Interviewer: The target is a Staphylococcus N-acetyltransferase: MPLTVQAGRNKFYIGEDETSPQAEITYTFVEEDTIDVTHTFVDPSLRGSGVAKQLFNAVIEKAQNEQLQIIPSCSYVRVQFERDASLQHLLKSSL
The starting binder is a nanobody: QVQLQESGGGLVQAGGSLRLSCAASGYTDSIWMTGWYRQAPGKEREFVAAIFSAGIPNYADSVKGRFTISRDNAKNTVYLQMNSLKPEDTAVYYCAAITIGPGYLRSYWGQGTQVTVSS
Where do they meet?

Designer: Every structure and binding outcome here is computed rather than measured. Numbering runs sequentially along each chain, without an antibody scheme. In CDR1, W32 lies against target P72, R78, F81, E82 and L91. CDR2 gathers F52, I56 and N58 around the target's helical E82, while framework Y37 and F47 reach target Q88. In CDR3, I100 meets target P72 and R78, and A96, I98, L105 and S107, joined by framework W109, line the target's tail, L91 to L95. This design is our first template, the one to beat.

Interviewer: Can the L105Q candidate out-bind the template?

Designer: No, it is predicted to fall short. Leucine rests against target P72, L91, K92 and S93. Glutamine trades P72 and L91 for target I71 and hydrogen-bonds to the S93 backbone, which apparently cannot make up for the nonpolar side chain.

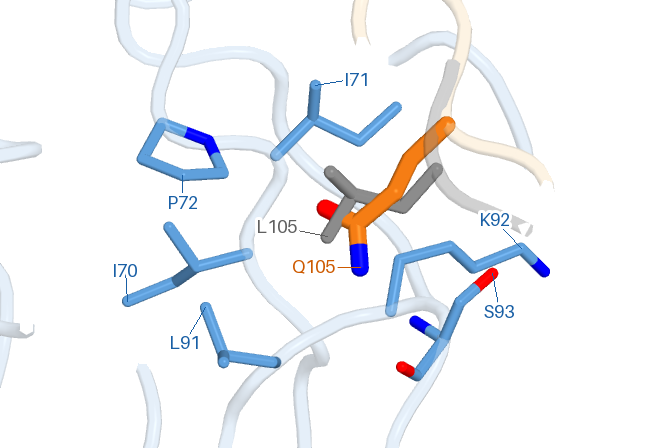
L105Q, with the old side chain gray, the new one orange, and target residues including I71, P72, L91 and S93 blue. Here and below, any dashes link polar atoms that lie close in one sampled model; the discussion ignores those that don't recur across predictions.

Interviewer: Would L105R make the binder better?

Designer: Probably not; it looks far worse. The modelling finds no reliable arrangement, so the new contacts are unknown. A long, charged side chain may be ill suited to leucine's place beside target P72 and L91.

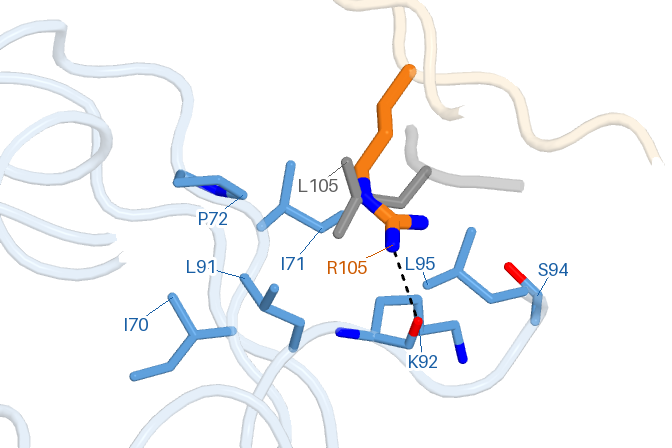
L105R with target P72, L91 and K92.

Interviewer: Does F52L render the binder less effective at binding the target?

Designer: Yes, far less effective, by prediction. The CDR2 phenylalanine leans on target E82, whereas leucine leaves the complex uncertain. Perhaps this position needs a broad aromatic face.

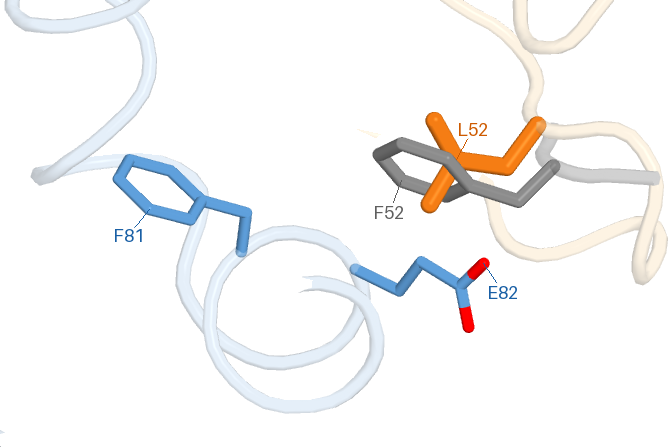
F52L with target F81 and E82.

Interviewer: Can W32F out-bind the template?

Designer: No, its predicted binding is weaker. Phenylalanine keeps most of tryptophan's neighbours but loses target F81 and, lacking the ring NH, the hydrogen bond to target E82. Binder S53 bonds to E82 instead, seemingly without compensating.

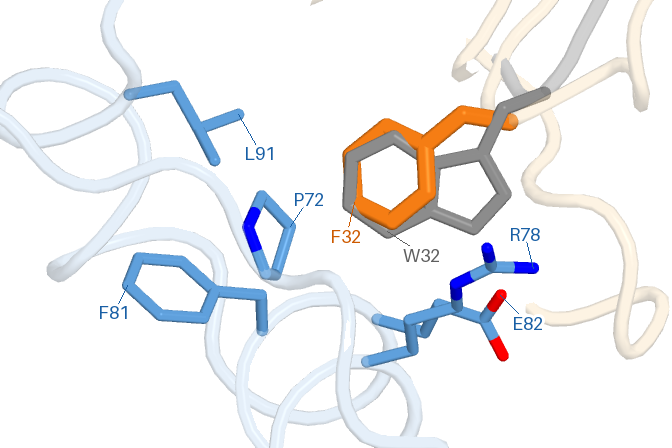
W32F with target P72, R78, F81, E82 and L91.

Interviewer: Would L105V improve the binder?

Designer: Probably not; it looks worse. Valine keeps target K92 and S93 and picks up I71, but leaves P72 and L91. It is nonpolar like leucine, so its smaller size may be the trouble.

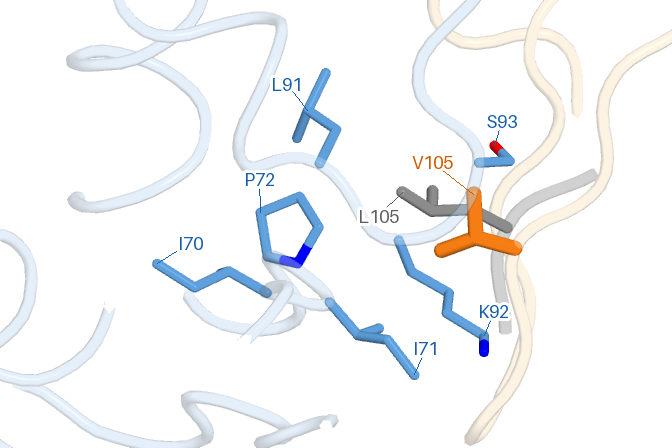
L105V with target I71, P72, L91 and S93.

Interviewer: Does N58V make the binder less effective?

Designer: No; it is predicted to be about equally effective. In CDR2, asparagine hydrogen-bonds to the backbone of target E82 and contacts A85, while valine only grazes target A85 and Q88. That bond appears dispensable.

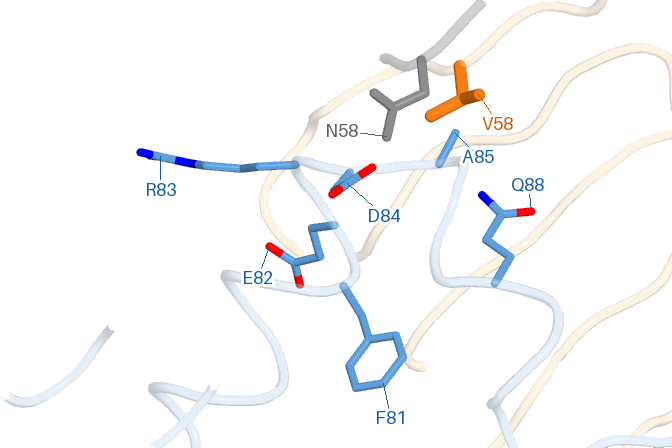
N58V with target E82, A85 and Q88.

Interviewer: Can N58E out-bind the template?

Designer: No, the prediction is a tie. Glutamate retains the contact with target A85 and gives up the backbone bond to E82. The position seems to tolerate a negative charge too.

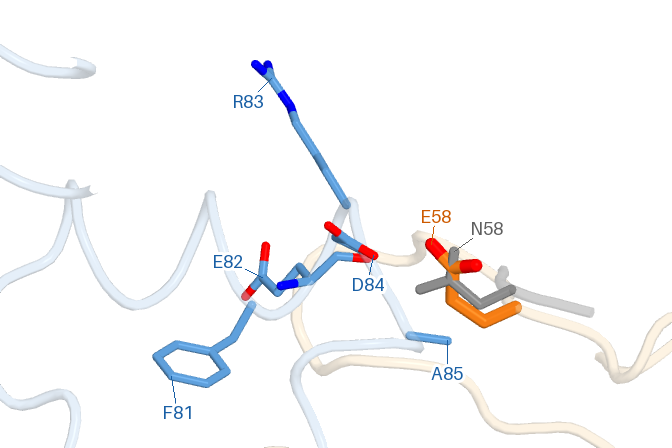
N58E with target E82, D84 and A85.

Interviewer: Would I100Y make the binder better?

Designer: Probably not; it looks unchanged. This CDR3 isoleucine touches target P72 and R78, and tyrosine keeps only R78. The ring brings no evident benefit. The bond from binder Y37 to target Q88 also goes, as it does with N58V, so losing it need not be costly.

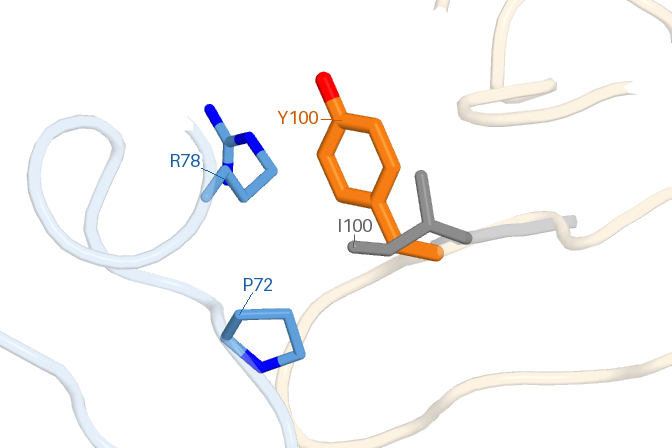
I100Y with target P72 and R78.

Interviewer: Does G103E render the binder less effective?

Designer: Yes, it is expected to bind less well. This CDR3 glycine skims target D36, I71 and S73, while glutamate finds no lasting partner, and binder L105 loses target L91. Repulsion from target D36 or reduced loop flexibility could be responsible.

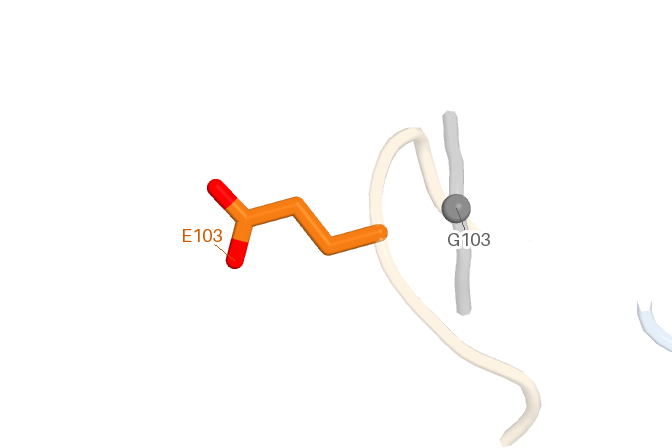
G103E, with the old binder laid onto the new pose and no target residue close enough to draw.

Interviewer: Can A54H out-bind the template?

Designer: No, they come out level in the modelling. Alanine and histidine both merely brush target E82, which suggests that this CDR2 position is peripheral.

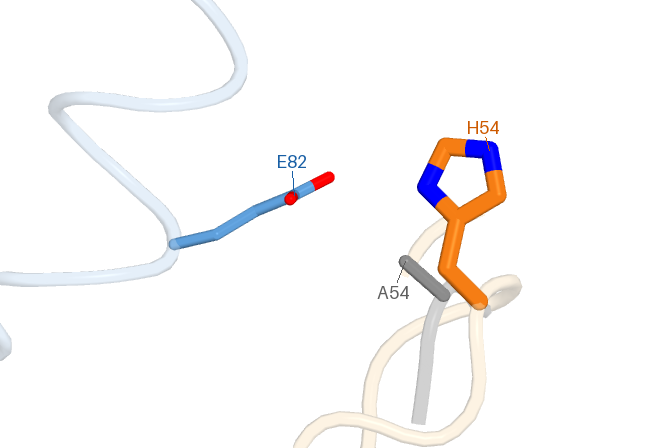
A54H with target E82.

Interviewer: Would W32R make a better binder?

Designer: Probably not; it looks much worse. No dependable pose emerges with arginine. Although it could in principle pair with target E82, it probably cannot replace tryptophan's broad contact with target P72, F81 and L91, and target R78 might repel it.

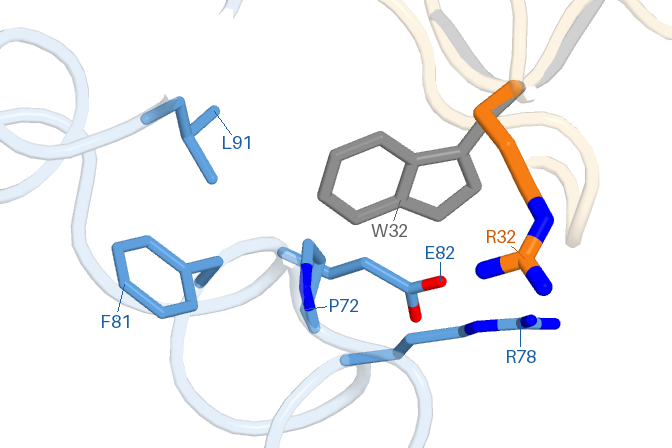
W32R laid onto the earlier design's pose, with target P72, R78, F81, E82 and L91.

Interviewer: Does A96G weaken the binder?

Designer: No; computed binding is about the same. Alanine, at the base of CDR3, contacts target L95, which glycine hardly reaches. That methyl group seems to contribute little.

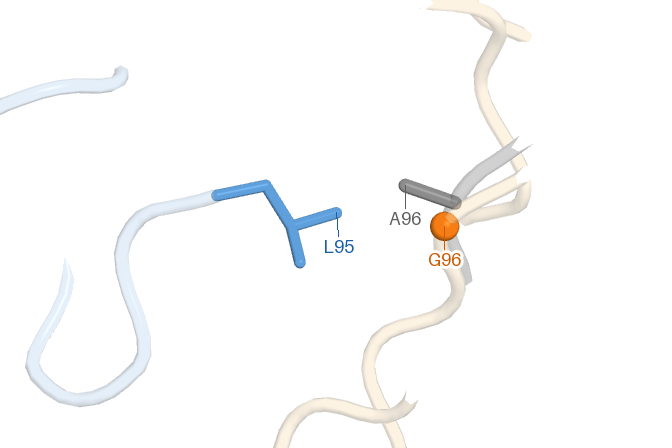
A96G with target L95.

Interviewer: Can the L105E candidate out-bind the template?

Designer: No, it falls short in the prediction. Glutamate exchanges target P72 and L91 for I71 and hydrogen-bonds to the backbone of target K92 and S93. As with glutamine, the new bonds may not repay the cost of drawing a polar group out of water.

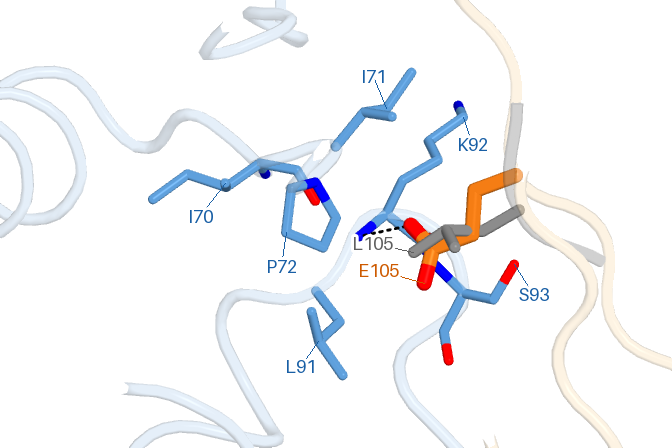
L105E with target I71, P72, K92 and S93.

Interviewer: Would L105I make the binder better?

Designer: Probably not; it looks much the same. Isoleucine also swaps target P72 and L91 for I71, giving it the same partners as valine. Contacts alone therefore don't explain why only valine suffers. Keeping leucine's nonpolar bulk may matter more than the exact neighbours.

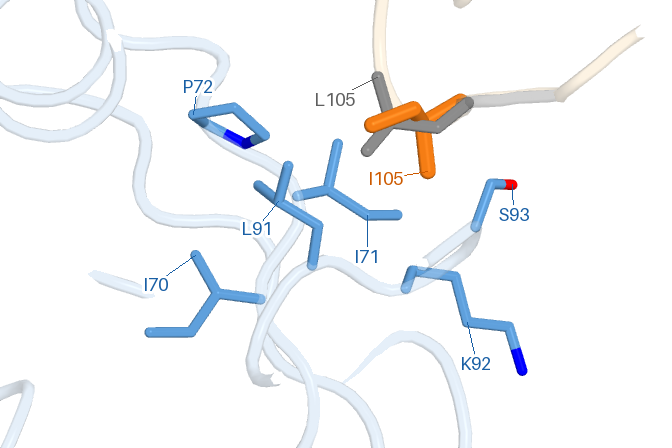
L105I with target I71, P72, L91 and S93.

Interviewer: Does F52W render the binder less effective?

Designer: No, it is predicted to be more effective. Tryptophan keeps target E82 and extends to Q88, while binder F47 loses its contact there. A larger aromatic surface plausibly spans this helical patch better, which fits leucine's poor showing. This candidate becomes the template.

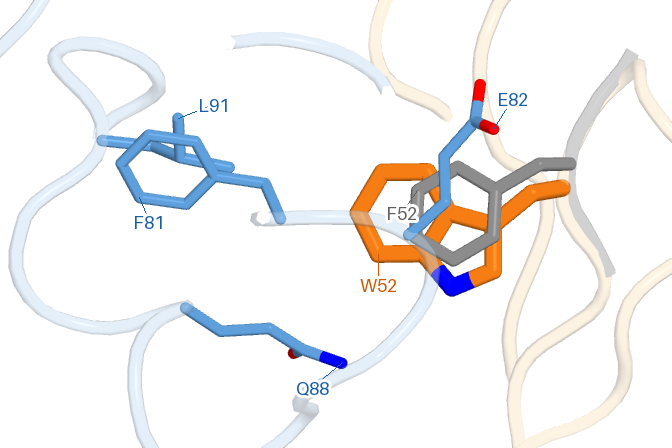
F52W with target F81, E82, Q88 and L91.

Interviewer: Can adding L105D beat that template?

Designer: No, it is predicted to fall far short. Leucine here contacts target P72, L91 and K92, while the aspartate candidate cannot be placed with confidence. Its short side chain would presumably hold a charge against nonpolar surface.

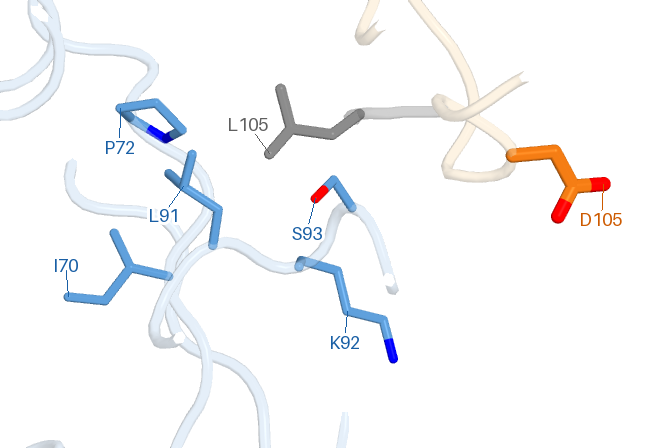
L105D laid onto the earlier design's pose, with target P72, L91 and K92.

Interviewer: Would I98L make the binder better?

Designer: Probably, yes. In CDR3, leucine keeps target L95 and lets go of S93. Elsewhere, binder N58 gains a hydrogen bond to target Q88, and the binder's G103 backbone gains one to target S73, although binder L105 loses target P72. The different branching may let the interface settle more favorably. I98L joins F52W in the template.

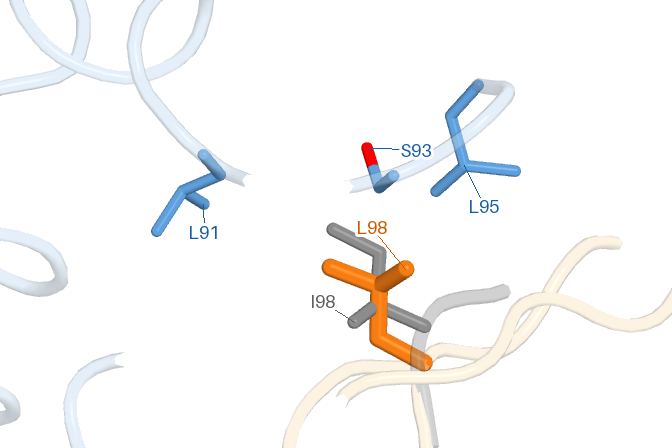
I98L with target L91, S93 and L95.

Interviewer: Does I100V make the binder less effective?

Designer: No, more effective, according to the prediction. Valine holds the same target residues, P72 and R78, with one carbon fewer. Binder S53 gains a hydrogen bond to target E82, binder A96 meets target L95, and binder L105 shifts from target I71 to P72. The smaller side chain may allow a closer fit nearby, and the mutation is kept.

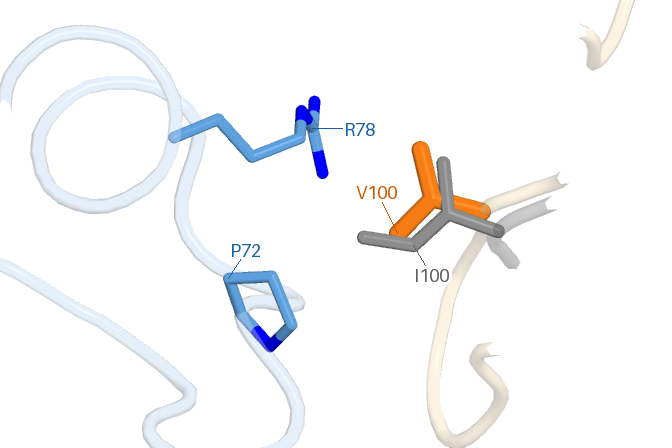
I100V with target P72 and R78.

Interviewer: Which candidate is best overall?

Designer: F52W/I98L/I100V, which has a confidently modelled interface and is predicted to bind far better than the start. Its sequence is: QVQLQESGGGLVQAGGSLRLSCAASGYTDSIWMTGWYRQAPGKEREFVAAIWSAGIPNYADSVKGRFTISRDNAKNTVYLQMNSLKPEDTAVYYCAALTVGPGYLRSYWGQGTQVTVSS

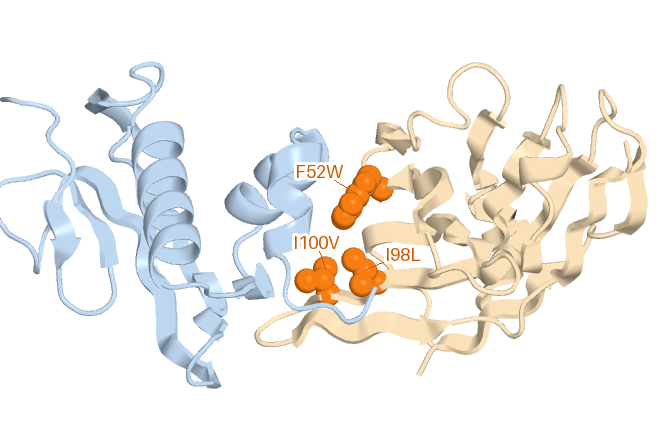
The whole final complex, with the target pale blue, the binder pale orange and the F52W/I98L/I100V side chains as orange spheres.

Interviewer: So what does this target want from a binder?

Designer: The predictions favor two tryptophans around target E82. Binder W32 hydrogen-bonds to it while covering target P72, R78, F81 and L91, and binder W52 bridges it to target Q88. In CDR3 they favor nonpolar side chains of particular sizes: leucine at 98 against target L95, valine at 100 against target P72 and R78, and leucine at 105 along the target's tail, where isoleucine does about as well in the starting design.

Binder I56, S107 and W109 add packing, and S53, N58, G103 and S107 supply hydrogen bonds. Binder positions 54, 58 and 96 tolerate the substitutions tried, though only the starting template is examined there. The predictions argue against a smaller ring or arginine at 32, leucine at 52, glutamate at 103, and polar, charged or undersized side chains at 105, even when they bring extra hydrogen bonds.